# Changing a nanobody against a putative quinol monooxygenase

The surface this nanobody covers in the models is a stretch of helix and a neighbouring strand on a putative quinol monooxygenase from Microbacteriaceae. The helix offers mostly nonpolar side chains, while a strand can also offer backbone hydrogen bonds. Nothing here is measured: all structures and effects on binding are model predictions.

Target sequence: MPTEIITLTVQPGRRAEFLQKVAETGPAYLAQPGVQSARFFTQIDDDDSVLGVIDWASKADLEAAVASPAGQSFLGAIGPLLAGAPAMRLGEAVPA

Starting nanobody: DVQLVESGGGLVQPGGSLRLSCAYSGSITNFDTVDWYRQAPGKERELVAGIKRDKTTGADSTNYADSVKGRFTISRDSAKNTVYLQMNSLKPEDTAVYYCNAIYYTEDVFLNYWGQGTQVTVSS

Folding the sequences together gives this model.
């Protein structure tokens, strides 16, 4: 089960607005098939950064969710608040 | 960490009743929104019922899909960290996997968790 790790740089002073937009438009996107959890945090010691972690059932589900109308609407809603392209990495959990 | 566990699903005849439970455990127990969704075979996941806590007053408000109004009731027992969906007058169209979704947010964090689902089958 892949984990998506995201760093988002938000326009200065707009981080609280960004998280509100996530709360408003994110639920439809995060209800798409294969989402197991999604967590977004303000970064400590960087007032313009948000950290995101999304657990997916599969990489294919991630790709389909992004392409979906809900995914496109979400990305369109948060995009104007970003200062640059998101940094995203996709990984698998290492067994203990 | 946070886990959501649905229970109470099963096989029931049309007109029957079931009570679903969504028990949550872990580091977050004061969720702002807890929703029930369902997904029937070949269909997209749809919102069924939700319960939202007003951050200022602490009061809960509820909402329902039109297809279940008057038949389903959502409630929260904060002492037991559980949200219930009472489903009455069940119809074959209610057959689905029912999922619990919980959201917690502040100005610094947004957390969204899903349970694994419980099967409800309404059949003659």
């Amino acid at each position: 089960m892949p984990t998506e790790i995201i760093t988002l740089t938000v326009q200065p002073g707009r981080r609280a607005e960004f998280l509100q937009k996530v709360a408003e438009t994110g639920p439809a996107y995060l209800a798409q098939p294969g989402v197991q959890s999604a967590r977004f945090f303000t970064q400590i010691d960087d007032d313009d950064s948000v950290l995101g972690v999304i657990d997916w059932a599969s990489k294919a589900d991630l790709e389909a969710a992004v392409a979906s109308p809900a995914g496109q609407s979400f990305l369109g809603a948060i995009g104007p608040l970003l200062a640059g392209a998101p940094a995203m990495r996709l990984g698998e959990a290492v067994p203990a | 960490d946070v886990q959501l566990v649905e229970s109470g699903g099963g096989l029931v005849q049309p007109g029957g009743s079931l009570r679903l439970s969504c028990a949550y455990s872990g580091s977050i127990t004061n969720f702002d929104t807890v929703d029930w969704y369902r997904q029937a075979p070949g269909k997209e996941r749809e919102l069924v019922a939700g319960i939202k806590r007003d951050k200022t007053t602490g009061a809960d408000s509820t909402n329902y899909a039109d297809s279940v109004k008057g038949r389903f009731t959502i409630s929260r027992d904060s002492a037991k960290n559980t949200v219930y969906l009472q489903m009455n007058s069940l119809k074959p169209e209610d057959t689905a996997v029912y999922y619990c979704n919980a959201i917690y947010y502040t100005e610094d964090v947004f957390l969204n968790y899903w349970g694994q689902g419980t099967q409800v089958t309404v059949s003659s």

Numbering runs sequentially along each chain, without an antibody scheme. All changes are in the binder, and each variant is made from and compared with the current lead. That is initially the starting design, which the model cannot place confidently on the target.

## F110V

Is F110V worth making? Probably not; binding is predicted to fall. A small branched side chain replaces an aromatic ring in CDR3, the third binding loop. Neither version docks reliably, so contacts cannot explain the loss.

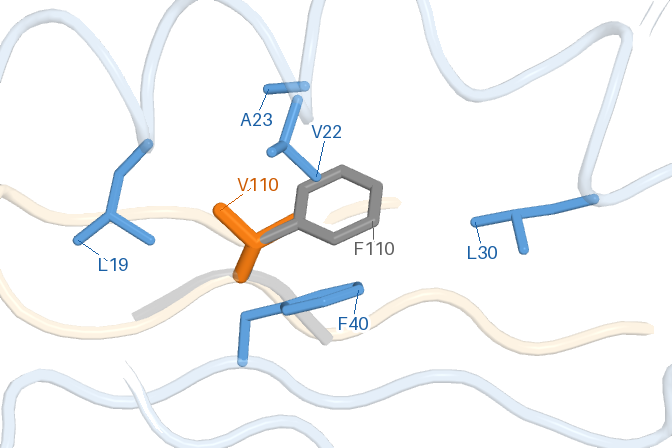
F110V near target L19, V22, A23, L30 and F40, with the old side chain gray, the new one orange and target residues blue. Each close-up shows one of several predicted models, with close polar atoms joined by dashes; the text follows the consensus of the predictions, so the two can differ.

## D108H/F110L

Is D108H/F110L expected to bind worse? Yes, it is predicted to. CDR3 loses a negative charge and the phenylalanine ring together, and with no trustworthy pose, neither change can be singled out.

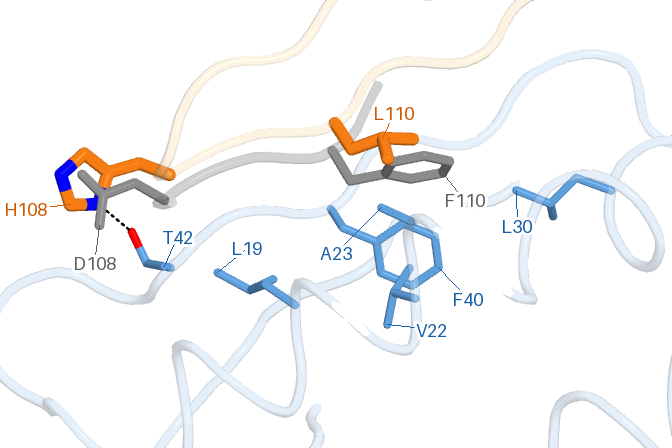
D108H/F110L near target V22, F40 and T42.

## Y113W

How does Y113W affect recognition of the target? Predicted recognition suffers. This CDR3 change enlarges the ring and removes a hydroxyl, but the binder's placement stays too uncertain to say why that hurts.

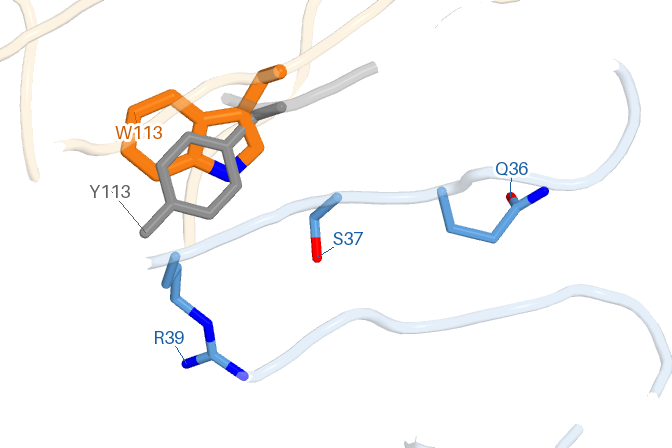
Y113W near target Q36, S37 and R39.

## F110V/N112I

In which direction does F110V/N112I push binding? Nowhere much, the model predicts, and the lead stays. Since F110V alone does worse, nonpolar isoleucine at CDR3 position 112 may compensate, though there is no reliable pose to confirm how.

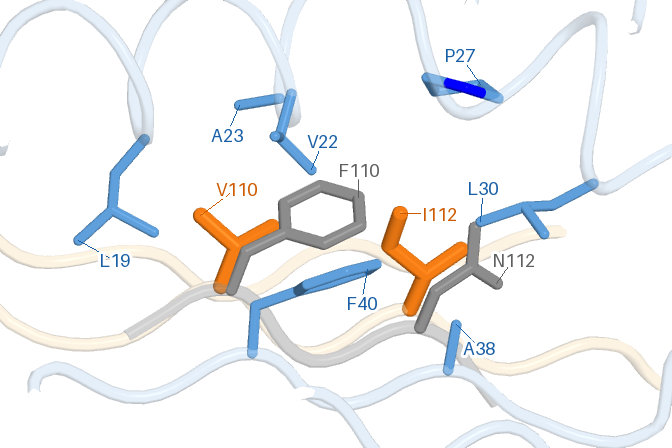
F110V/N112I near target V22, L30, A38 and F40.

## F110L/N112G

Does F110L/N112G pay off? Probably not; weaker binding is expected. Leucine is smaller than phenylalanine and glycine can loosen a loop, but the docking remains too doubtful to test either explanation.

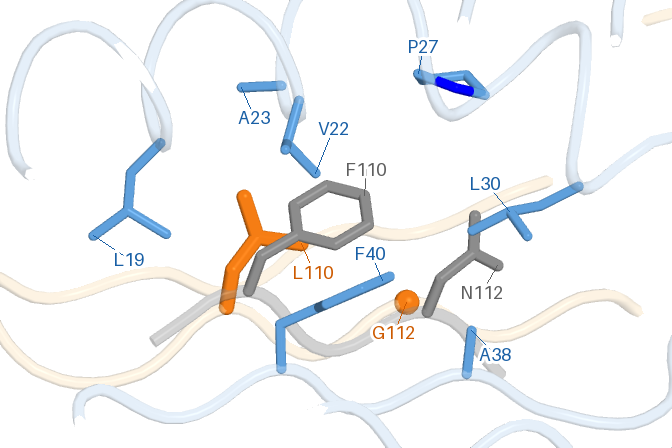
F110L/N112G near target V22, L30, A38 and F40.

## I103L/F110I

Should I103L/F110I bind less well? Yes, according to the prediction. Both CDR3 positions stay hydrophobic but change shape, and no dependable contacts emerge to explain the drop.

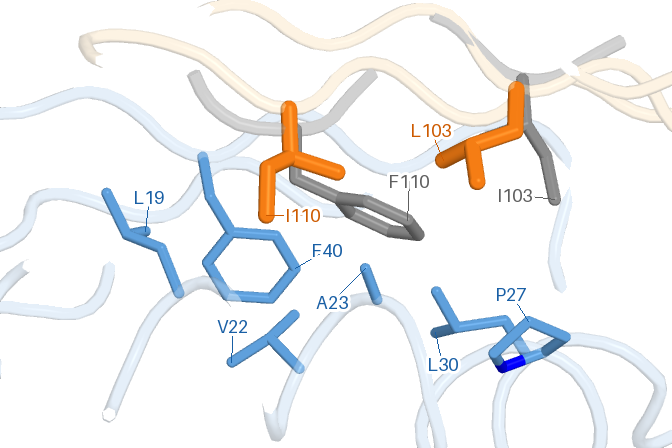
I103L/F110I near target V22, P27, L30 and F40.

## F110W/N112T

What happens to recognition with F110W/N112T? It is predicted to decline. A bigger ring arrives alongside a small polar side chain, and the binder still finds no convincing position.

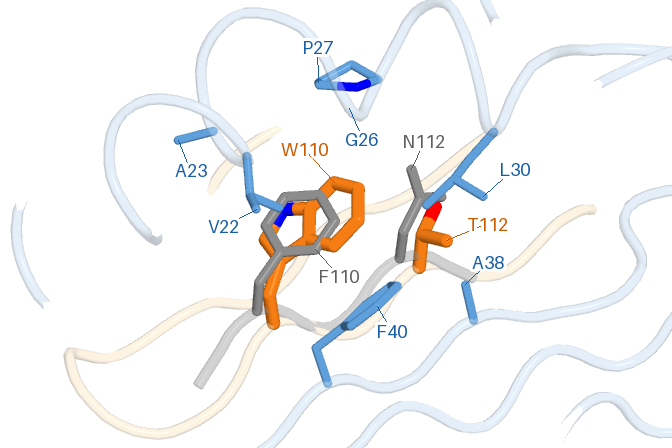
F110W/N112T near target A23, P27, L30 and F40.

## N112Y

Which way does N112Y move binding? Downward, in the model. The pose remains unresolved, but added bulk at 112 does not appear to be enough.

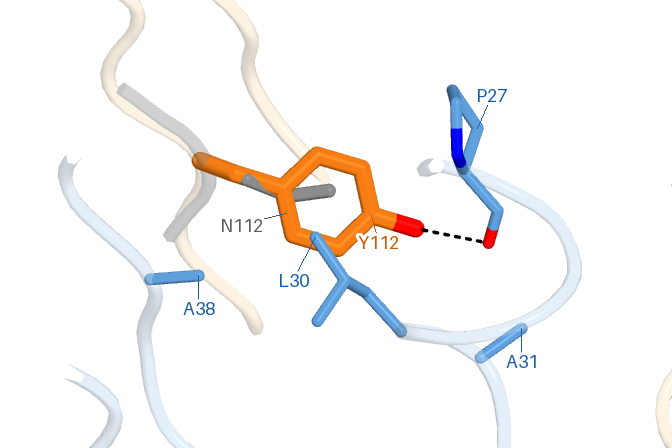
N112Y near target P27, L30, A31 and A38.

## L111F

Is L111F worthwhile? Probably, yes. A gain in binding is predicted, and this variant becomes the current lead.

The binder now docks confidently, with F111 of CDR3 against target R39 and F41. A flat ring plausibly suits arginine and another aromatic ring better than leucine does. Around it, binder residues 108, 110 and 112 form backbone hydrogen bonds with target T42, F40 and A38, pairing the loop with the strand.

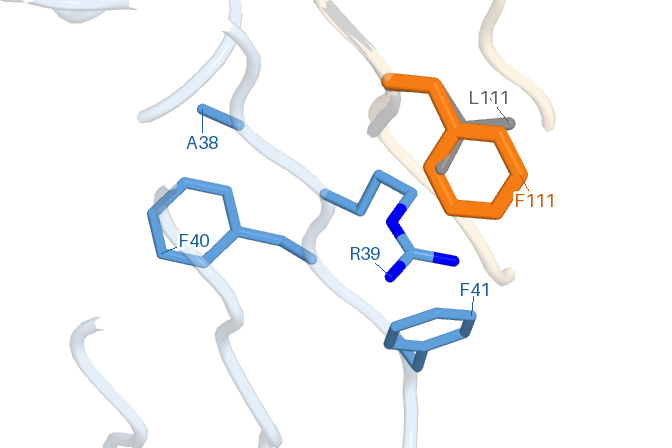
L111F near target A38, R39, F40 and F41.

## D108S/F111M

Is D108S/F111M expected to bind worse? Yes, much worse in the prediction. In the lead, D108 hydrogen-bonds to and rests against target T42, while F111 covers R39 and F41. The variant has no reliable pose. Losing the ring is a plausible cause, but the changes are not separated.

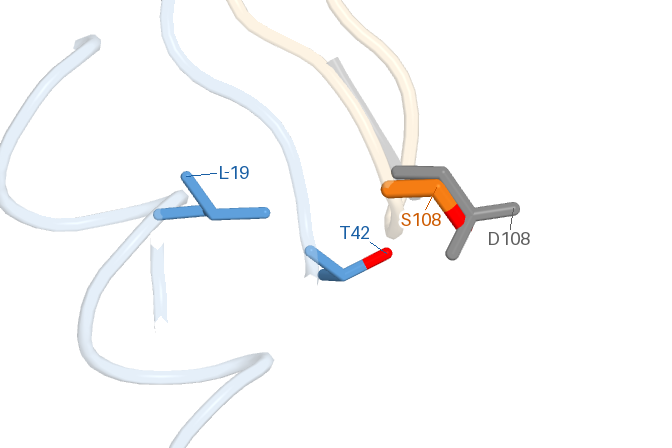
D108S near target L19 and T42.

## F110I/N112M

How does F110I/N112M affect recognition? The model expects it to suffer. Binder F110 lies against target V22, A23, P27, L30 and F40; isoleucine gives up P27 and L30 and picks up L19. M112 adds P27 to the L30 contact that asparagine makes, and both positions keep their backbone bonds. The binder's framework residue W114 stops packing against target Q36. The reshuffled packing may simply fit less well.

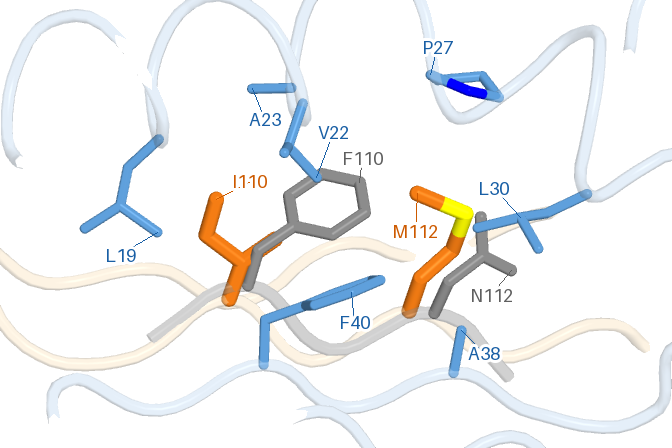
F110I/N112M near target L19, P27, L30 and F40.

## F110W/F111L

In which direction does F110W/F111L push binding? Sharply downward, by prediction. The model can no longer place the binder, so neither F110's grip on the helix nor F111's on the strand has a clear replacement. This fits the earlier uncertainty with leucine at 111, though tryptophan may contribute.

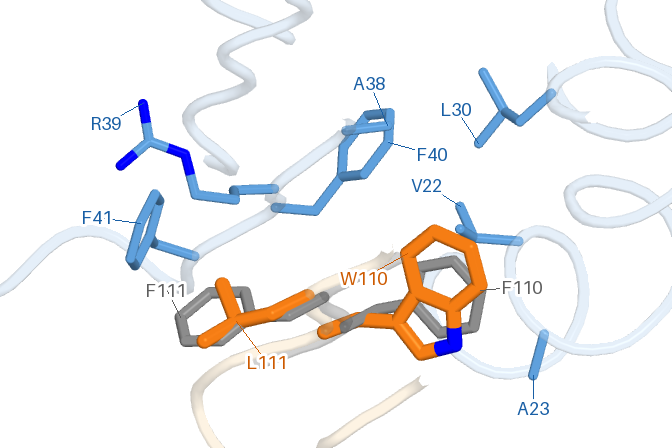
F110W/F111L near target L30, R39, F40 and F41.

## D108Y

Is D108Y worth making? Not for binding; little difference is expected, and the lead stays. Tyrosine loses aspartate's side-chain hydrogen bond and packing with target T42 but keeps both bonds made by its backbone. The main chain seems to supply what matters in this contact.

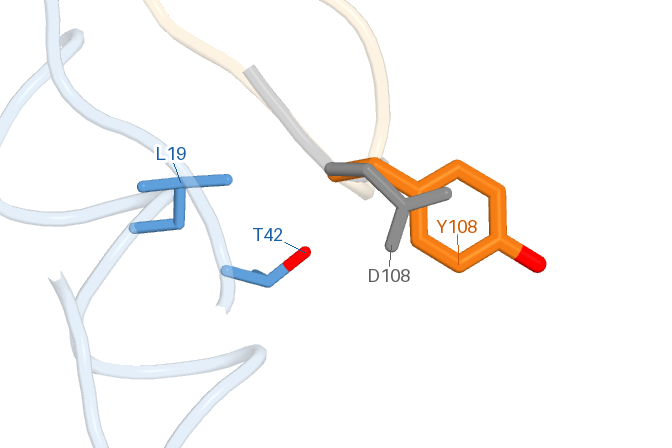
D108Y near target L19 and T42.

## D108Y/N112L

Should D108Y/N112L bind less well? No, it is predicted to bind far better and becomes the current lead.

Y108 again holds target T42 through its backbone. Since D108Y alone is neutral, the gain points to N112L, at least alongside tyrosine. Leucine keeps asparagine's contact with target L30 and backbone bond to A38, so the likely benefit is a nonpolar side chain replacing an amide against a greasy neighbour. The gain comes despite binder Y37 losing contact with target A31.

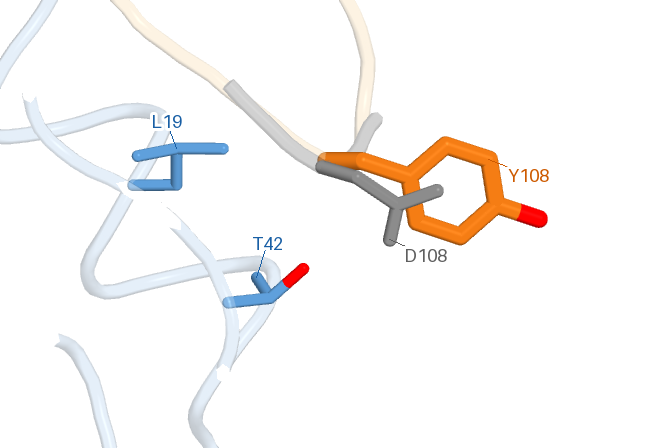
D108Y near target L19 and T42.

## I103N/V109I

What does I103N/V109I do to recognition? Predicted recognition deteriorates badly. Binder I103 rests on target P27, whereas asparagine makes no lasting contact. Position 109 touches target F41 as either valine or isoleucine. The lost hydrophobic contact is the likelier cause, though neither change is tested alone.

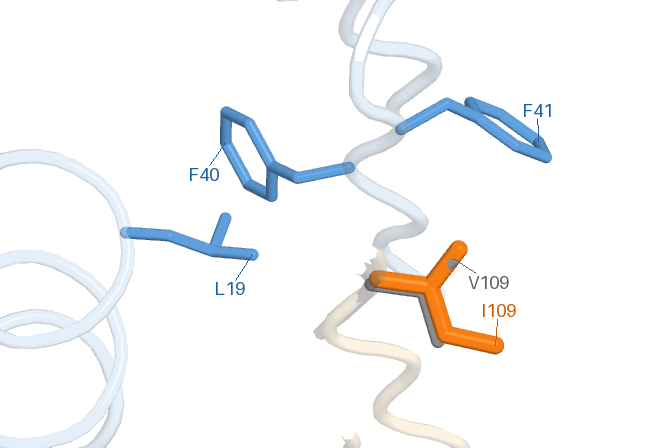
V109I near target L19, F40 and F41.

## L112M

Which way does L112M move binding? Steeply down, the model says. Methionine keeps the contact with target L30 and the backbone bond to A38, but binder I103 loses target P27. Hydrophobicity alone is apparently insufficient: leucine's compact, branched shape may support the surrounding packing better than a long, flexible chain.

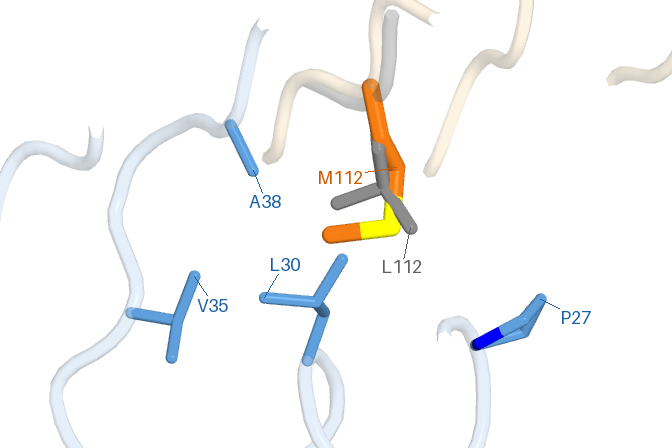
L112M near target P27, L30, V35 and A38.

## F110W/F111E

Does F110W/F111E pay off? Probably not; a large loss of binding is predicted. Tryptophan keeps target P27 and F40 and reaches L30, but leaves V22 and A23. Glutamate forms a salt bridge with target R39 and loses F41. The charge pair evidently does not make up for the combined disruption.

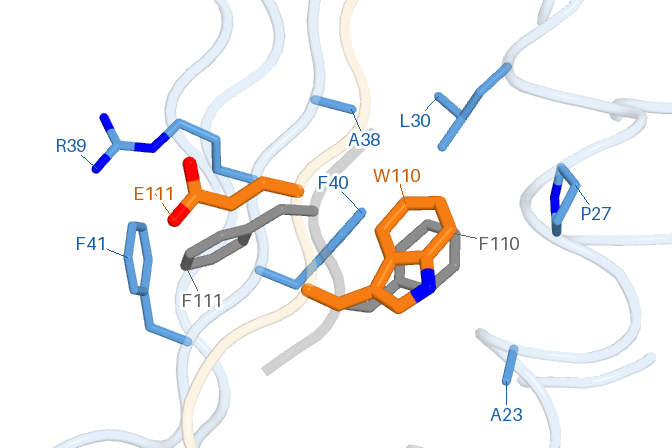
F110W/F111E near target P27, L30, R39 and F41.

## Y105S/T106D

Is Y105S/T106D expected to bind worse? No, it is predicted to bind better and becomes the current lead. Both CDR3 residues sit at the interface's edge. S105 grazes target A23, where tyrosine has no stable contact, and position 106 brushes target L19 before and after. Such faint contacts do not explain the gain, and neither change can be credited alone.

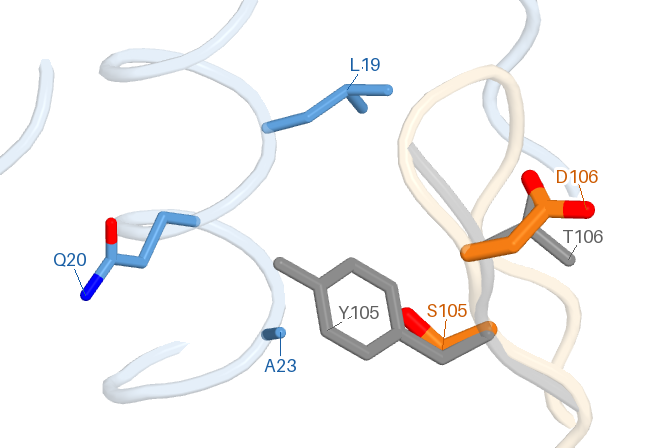
Y105S/T106D near target L19, Q20 and A23.

## F111V/L112T

How does F111V/L112T affect recognition? It suffers greatly in the prediction, and the pose becomes unreliable. In the lead, F111 covers target R39 and F41 while L112 meets L30. Shrinking both, and making one polar, probably weakens packing on strand and helix at once.

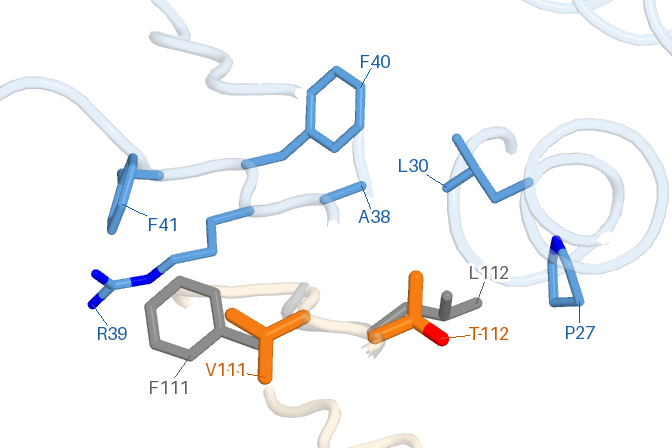
F111V/L112T near target L30, A38, R39 and F41.

## The best design

The best design carries Y105S/T106D/D108Y/L111F/N112L. It has a confidently modelled interface and is predicted to bind far better than the start.

Final nanobody: DVQLVESGGGLVQPGGSLRLSCAYSGSITNFDTVDWYRQAPGKERELVAGIKRDKTTGADSTNYADSVKGRFTISRDSAKNTVYLQMNSLKPEDTAVYYCNAIYSDEYVFFLYWGQGTQVTVSS

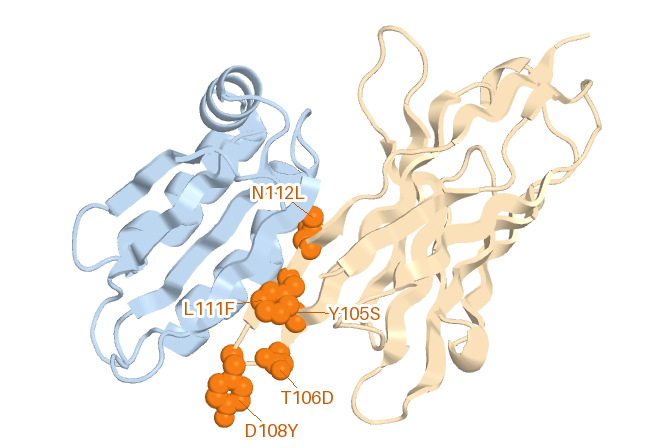
The final complex, with the target pale blue, the binder pale orange and side chains that differ from the start as orange spheres.

## What this target wants

The predictions favor a CDR3 that pairs with the target's strand. Binder positions 108, 110 and 112, followed by framework W114, make backbone hydrogen bonds to target T42, F40, A38 and Q36 respectively.

Facing the helix, they favor phenylalanine at binder 110, against target V22, A23, P27 and strand residue F40, and leucine at 112, against L30. Hydrophobic I103 meets target P27, while W114 lies against A31, V35 and Q36 and hydrogen-bonds to the L30 backbone.

Along the strand, they favor phenylalanine at binder 111, over target R39 and F41, flanked by V109 on F41 and Y113 on S37 and R39. Position 108 accepts aspartate or tyrosine, and the small polar pair S105/D106 is preferred at the edge.

The models argue against giving up the ring at 111, even for a salt bridge, against methionine at 112 and against tryptophan at 113. No variant replacing F110 improves on its lead, and a polar residue at 103 looks risky, although it is tested only in combination.